# Designing a nanobody against a Kanagawavirus DUF7355 domain-containing protein

Target sequence: MFPKIQEVVDVVFRQVLSNHIRQKLDSSVEAKIHAEVTGVLNIMYGDFVERVEIKHTSFTSYIEVHFNAEDPYIVWVEFDLTTATSSKGFI

Starting nanobody, numbered sequentially along the chain: QVQLQESGGGLVQAGGSLRLSCAASAASISRYAVGWYRQAPGKERAAAAAAGSQGITYAADSVKGRFTISRDNAKNTVYLQMNSLKPEDTAVYYCAAESYGNPGDFYWGQGTQVTVSS

This is the structural model for those sequences.
Amino acid sequence: MFPKIQEVVDVVFRQVLSNHIRQKLDSSVEAKIHAEVTGVLNIMYGDFVERVEIKHTSFTSYIEVHFNAEDPYIVWVEFDLTTATSSKGFI
Amino acid sequence: QVQLQESGGGLVQAGGSLRLSCAASAASISRYAVGWYRQAPGKERAAAAAAGSQGITYAADSVKGRFTISRDNAKNTVYLQMNSLKPEDTAVYYCAAESYGNPGDFYWGQGTQVTVSS
């Protein structure tokens, strides 16, 4: 049951981000994405999910998922709602 | 703590090309969004192009179609390919890394001069 980075990225993109393509990323859309990611990941990974945050660099947005584990870790999923692309997990 | 070193600047004729390099040390660029900024004399420093670690890129309208940013994580280096250069591209070009996890934390190189003659 331990979350694999590739699975997390695939699920977030396929089940959440794909439904928001071409939406303007405002606080309402951000809150919906946050809730949907949290919901999907809680179903898949349960208590392993510590928290979900949405953060922004100067030119991109990303989802930061914190997992509880013996070795806690973080998965970042970059996204751009103006395109159907471009989120790949990394360590 | 990441350290950045730019190279590849110089003098080039209008219509020409240059490739800038930003070599990183002390940390992997995989944990950073990396961008190129430029400052022309008497102007404010402005973003030209940037790349997230996962394939998302940005380019300012003034350089779209002419400048291409790329990353080579194995060499810990970011590149800016500048084509169809114009005199208005003349500036000091700076590489900057922005930390994931702590957005707003920037680490800057020393800059490299690009001069485009007509």
């Amino acid at each position: 049951m331990f979350p694999k980075i590739q699975e997390v990225v695939d699920v977030v993109f396929r089940q959440v981000l794909s439904n928001h393509i071409r939406q303007k990323l405002d606080s309402s859309v951000e809150a919906k994405i946050h809730a949907e990611v949290t919901g999907v990941l809680n179903i898949m990974y349960g208590d392993f999910v510590e928290r979900v945050e949405i953060k922004h660099t100067s030119f991109t947005s990303y989802i930061e998922v914190h997992f509880n584990a013996e070795d806690p870790y973080i998965v970042w999923v970059e996204f751009d709602l103006t395109t159907a692309t471009s989120s790949k997990g990394f360590i | 703590q990441v350290q950045l070193q730019e190279s590849g600047g110089g003098l080039v004729q209008a219509g020409g090309s240059l490739r800038l390099s930003c070599a990183a040390s002390a940390a992997s660029i995989s944990r950073y969004a990396v961008g190129w900024y430029r400052q022309a004399p008497g102007k404010e420093r402005a973003a030209a192009a940037a790349a997230g670690s996962q394939g998302i890129t940005y380019a300012a309208d003034s350089v779209k179609g002419r400048f291409t940013i790329s990353r080579d994580n194995a060499k810990n280096t970011v590149y800016l390919q500048m084509n169809s250069l114009k005199p208005e591209d003349t500036a000091v070009y700076y590489c900057a890394a922005e930390s994931y996890g702590n957005p707003g934390d920037f680490y800057w190189g020393q800059g490299t001069q690009v001069t485009v003659s007509s």

All structures and outcomes here are computed, and none has been confirmed by experiment.

## Round 1: A33F, Q54L, I56A

If these swaps enter the starting design, our first incumbent, predicted binding weakens sharply. Binder A33, in CDR1, rests against target T57 and F59. In CDR2, Q54 hydrogen bonds with target W76 and E78, while I56 lies against target E78, F79 and D80. Leucine lacks glutamine's polar tip and alanine offers less surface than isoleucine, but the variant has no reliable pose to show what matters.

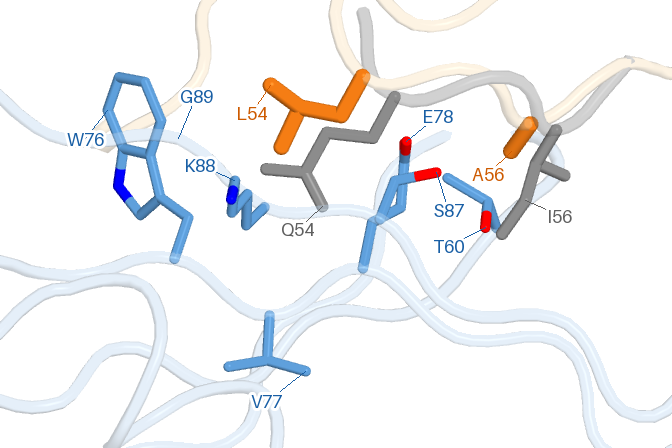
Q54L and I56A near target W76, E78 and K88, with old side chains gray, new ones orange and target residues blue. Throughout, dashed lines are the polar contacts of just the one model drawn; some don't hold up in repeat predictions, and the text doesn't count them.

## Round 2: S53V, G101F

With this pair, predicted binding comes out far weaker than the incumbent's. Binder S53, in CDR2, only grazes target E78, whereas G101, in CDR3, hydrogen bonds through its backbone to target K55 and Y62. Phenylalanine may crowd that close approach, though the modelled placement is too uncertain to tell.

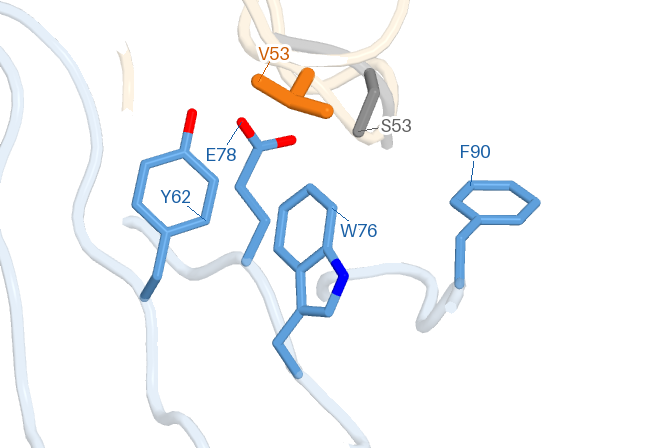
S53V with target Y62, W76, E78 and F90.

## Round 3: G52R, Y100K, G101M

Our computational screen predicts much weaker binding for this trio. Binder G52, in CDR2, sits at the edge of target F59 and E78. Y100, in CDR3, lies against target T57, Y62 and W76 and hydrogen bonds to E78. Positive charges might seem suited to that glutamate, but both are long side chains, and G101 gains bulk too. No dependable complex emerges.

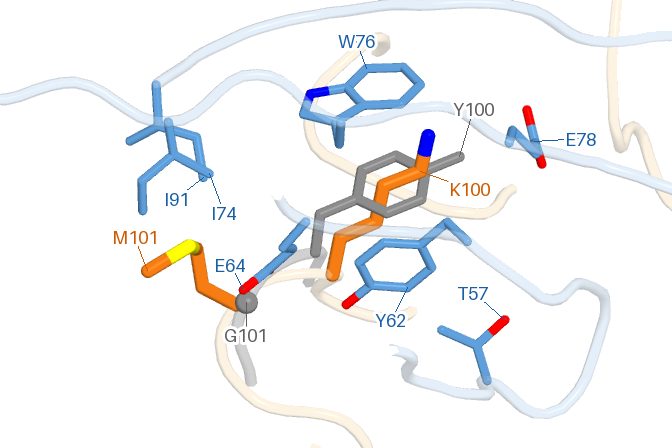
Y100K and G101M with target Y62, E64, W76 and E78.

## Round 4: A33P

If proline replaces binder A33, binding is expected to weaken. Alanine touches target T57 and F59, while the proline variant cannot be placed with confidence. Proline restricts the backbone and removes its amide hydrogen, which may disturb CDR1.

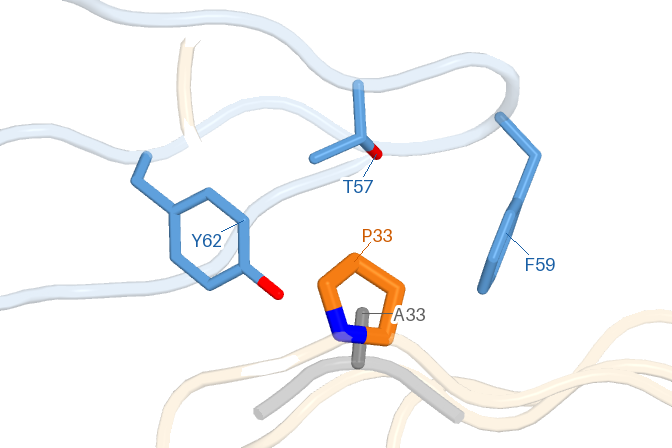
A33P with target T57, F59 and Y62.

## Round 5: G101N, P103I

With these CDR3 swaps, modelled binding falls far below the incumbent's. Binder P103 nestles against target K55, H56 and Y62, beside the backbone bonds of G101. Glycine permits unusual backbone angles and proline fixes a bend, so replacing both may reshape the loop. The new pose is unresolved.

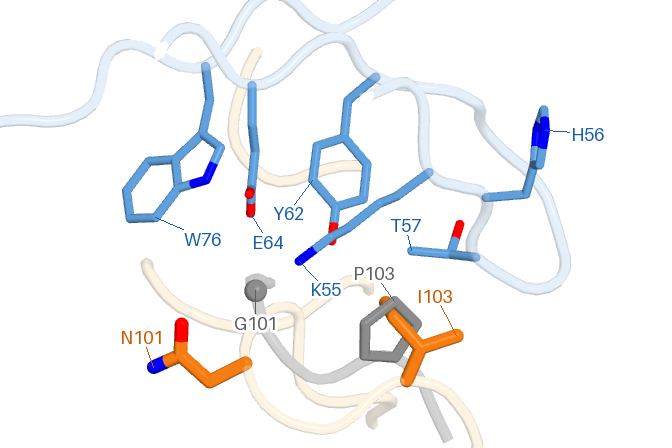
P103I and G101N with target K55, H56, T57 and Y62.

## Round 6: G52K, E98N, G101Y

The screen predicts a large loss of binding here. Binder E98, in CDR3, hydrogen bonds to both the backbone and side chain of target S58. Asparagine is shorter and uncharged, so it may not keep those bonds. With two binder glycines also enlarged and no trustworthy pose, the cause stays open.

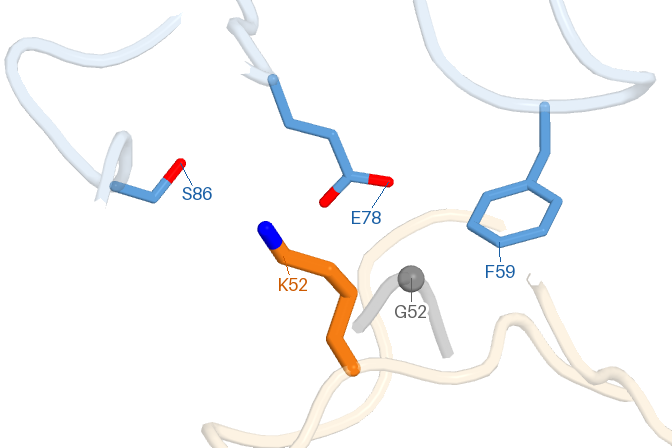
G52K, laid onto the earlier design's pose, with target F59, E78 and S86.

## Round 7: A51H, S53W

If both swaps enter CDR2, predicted binding drops steeply. Binder A51 and S53 only brush target F59 and E78, respectively. The variant finds no convincing placement, a reminder that light contact need not mean room for a ring.

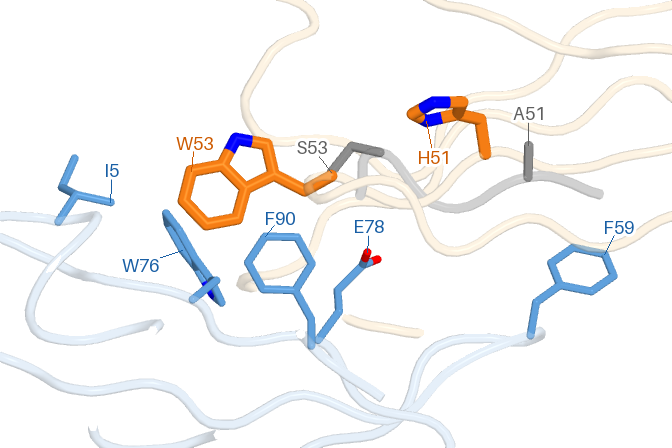
S53W and A51H with target F59, W76, E78 and F90.

## Round 8: Q54N, I56Y

With these swaps, predicted binding is weaker than the incumbent's. Binder N54 keeps a backbone bond to target E78 but trades glutamine's bonds to the W76 and E78 backbone for one to the K88 backbone. Binder Y56 touches target T60 and D80, giving up E78 and F79, and binder A33 loses target F59. The new contacts apparently do not repay the old.

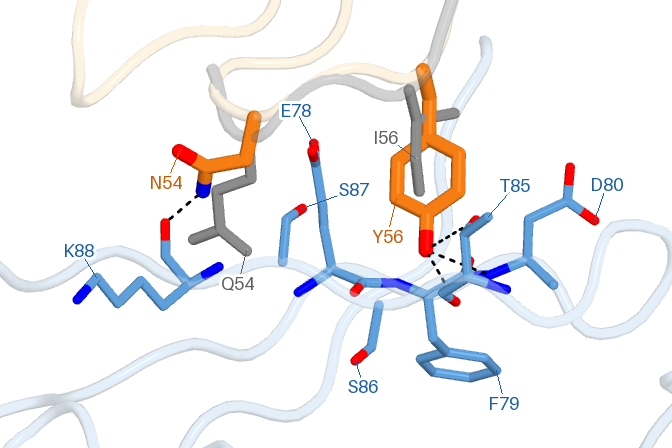
Q54N and I56Y with target E78, F79, D80, S87 and K88.

## Round 9: S53A, I56V, Y100F

The screen predicts weaker binding for this set. Each swap is a small trim: binder positions 53 and 100 lose hydroxyls, and 56 loses a carbon. Phenylalanine cannot make tyrosine's hydrogen bond to target E78, but an uncertain pose and two accompanying changes prevent us from blaming that.

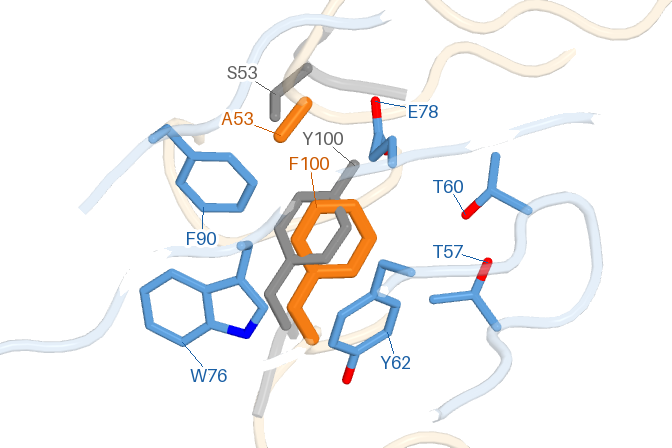
Y100F and S53A with target Y62, W76 and E78.

## Round 10: Q54S

If serine replaces binder Q54, predicted binding improves. Glutamine's bonds to the backbone of target W76 and E78 disappear. Serine keeps its own backbone bond to E78, hydrogen bonds to that residue's side chain and touches target K88. A short hydroxyl donor seems well suited to this carboxylate. The variant becomes the incumbent.

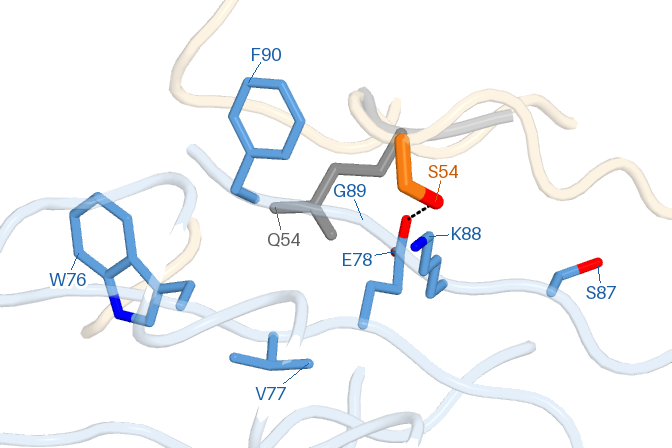
Q54S with target W76, E78, K88 and F90.

## Round 11: A33G, G52I, P103E

With this trio, binding is predicted to be far weaker than the incumbent's. Binder position 33 loses the methyl touching target T57 and F59, and 52 gains a branched side chain near target E78. Glutamate at 103 could in principle pair with target K55, but it replaces the proline resting on K55 and H56. No credible pose separates these effects.

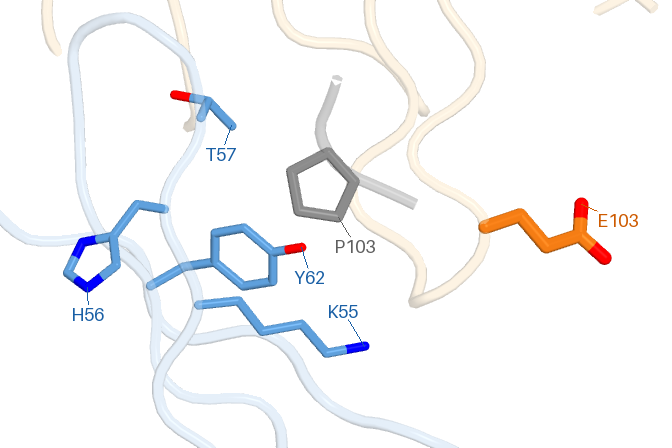
P103E, laid onto the earlier design's pose, with target K55, H56, T57 and Y62.

## Round 12: A33D, Y100V

The screen predicts stronger binding for this pair. Binder D33 gives up alanine's contact with target F59 and hydrogen bonds to target T57 and Y62, whose hydroxyls suit a carboxylate. Binder V100 keeps only Y62 among tyrosine's partners.

The surroundings shift too. Binder framework residues Y37 and A47 now meet target F59, and the backbone bond to target Y62 passes from binder G101 to S53. The smaller valine may make room for this arrangement, but neither swap is tested alone. Both are carried forward.

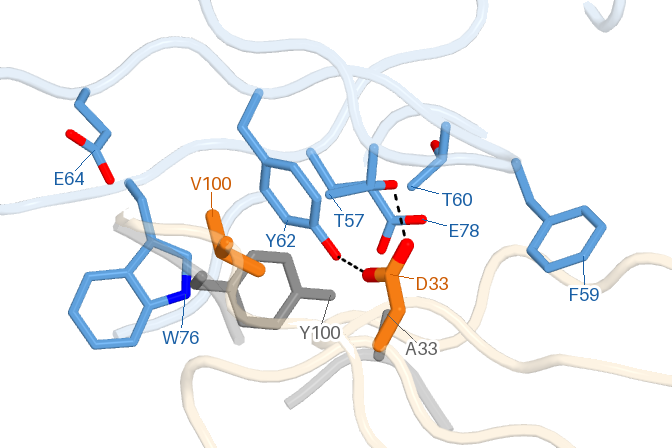
Y100V and A33D with target T57, F59, Y62 and W76.

## Round 13: G52S, S53G, F106L

If these swaps are introduced, binding is expected to improve. Binder S52 hydrogen bonds to target E78, which glycine hardly reached. Binder G53 retains the backbone bond to target Y62 but drops serine's bonds to W76 and E78. In CDR3, L106 skims target S58, as phenylalanine did.

Meanwhile, binder Y58 gains hydrogen bonds to target T60 and E78, binder I56 trades target F79 for K88, and binder S54 and G55 lose backbone bonds to E78. Gathering hydroxyls around the glutamate plausibly helps, though the credit is shared. All three swaps join the incumbent.

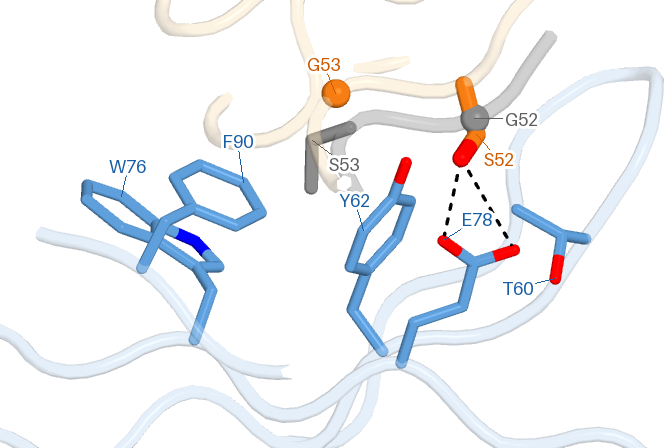
S53G and G52S with target T60, Y62, W76 and E78.

## Round 14: V100W

With tryptophan at binder position 100, predicted binding comes out far weaker than the incumbent's. Valine now fits against target Y62, W76 and F90. Another aromatic might look attractive there, but the variant has no secure pose, suggesting that this arrangement lacks space for it.

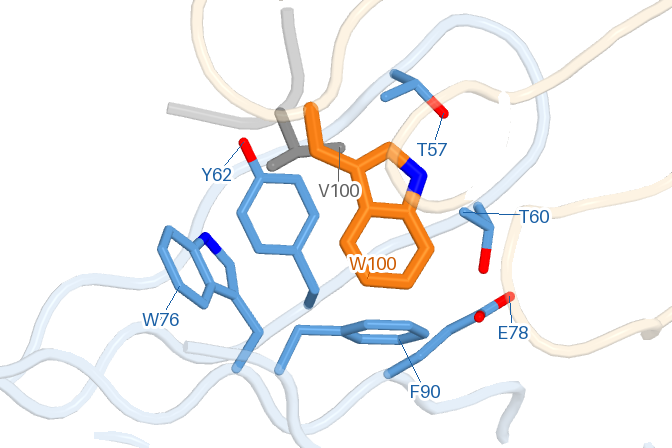
V100W with target Y62, W76 and F90.

## Round 15: E98T

The screen predicts that E98T greatly weakens binding. Binder E98 lies against target T57 and hydrogen bonds to S58. Threonine probably lacks the reach and charge to do likewise. The pose is uncertain, but this single swap isolates the glutamate's importance.

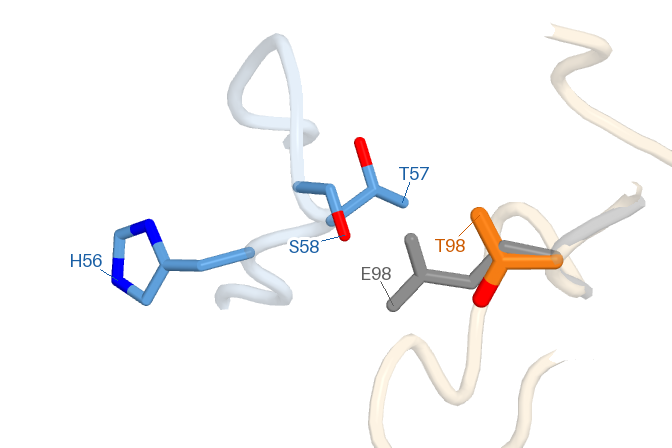
E98T, laid onto the earlier design's pose, with target H56, T57 and S58.

## Round 16: S52L

If leucine replaces binder S52, predicted binding weakens greatly. Leucine touches target F59 and T60 but cannot hydrogen bond to E78. Binder S54 also loses its bond to E78, and binder G53 its bond to target Y62. Binder D33 gains contact with target F59 as A47 loses it. Added hydrophobic contact appears a poor exchange for this polar network.

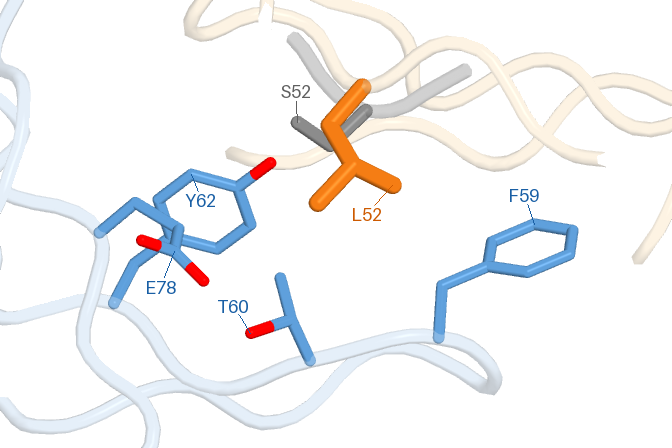
S52L with target F59, T60, Y62 and E78.

## The resulting design

The best design comes from round 13 and carries A33D, G52S, S53G, Q54S, Y100V and F106L. Its modelled interface is confident, and its predicted binding is far stronger than the starting nanobody's.

Final sequence: QVQLQESGGGLVQAGGSLRLSCAASAASISRYDVGWYRQAPGKERAAAAAASGSGITYAADSVKGRFTISRDNAKNTVYLQMNSLKPEDTAVYYCAAESVGNPGDLYWGQGTQVTVSS

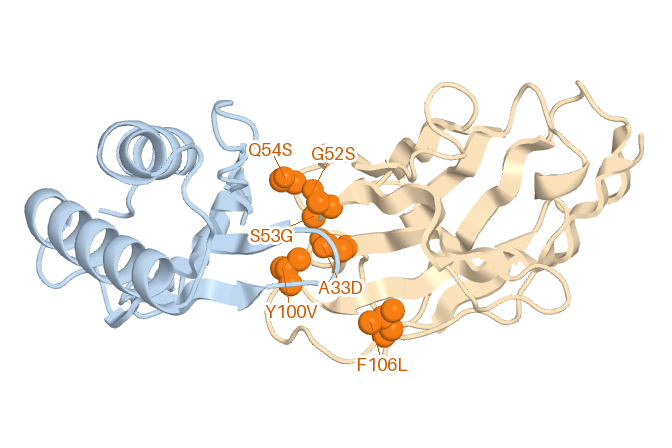
The final complex, with the target pale blue, the binder pale orange and side chains that differ from the start as orange spheres.

## What this target wants

The predictions favor small polar side chains near target E78: serines at binder positions 52 and 54, supported by binder Y58. On the target's T57–F59 loop, they favor hydrogen bond acceptors, with binder D33 meeting T57 and nearby Y62, and binder E98 holding S58. Target F59 takes nonpolar contact from binder Y37, A47, A50 and Y58.

Alongside D33, a compact valine at binder position 100 suits target Y62, W76 and F90. Binder G53 and G101 supply backbone bonds to target Y62 and K55, respectively, and binder P103 rests against target K55 through T57.

Single swaps argue against proline at binder position 33, leucine at 52, threonine at 98 and tryptophan at 100. Enlarging binder positions 53 or 101, or replacing P103, also looks unfavorable in the predictions, though that evidence comes only from combined swaps.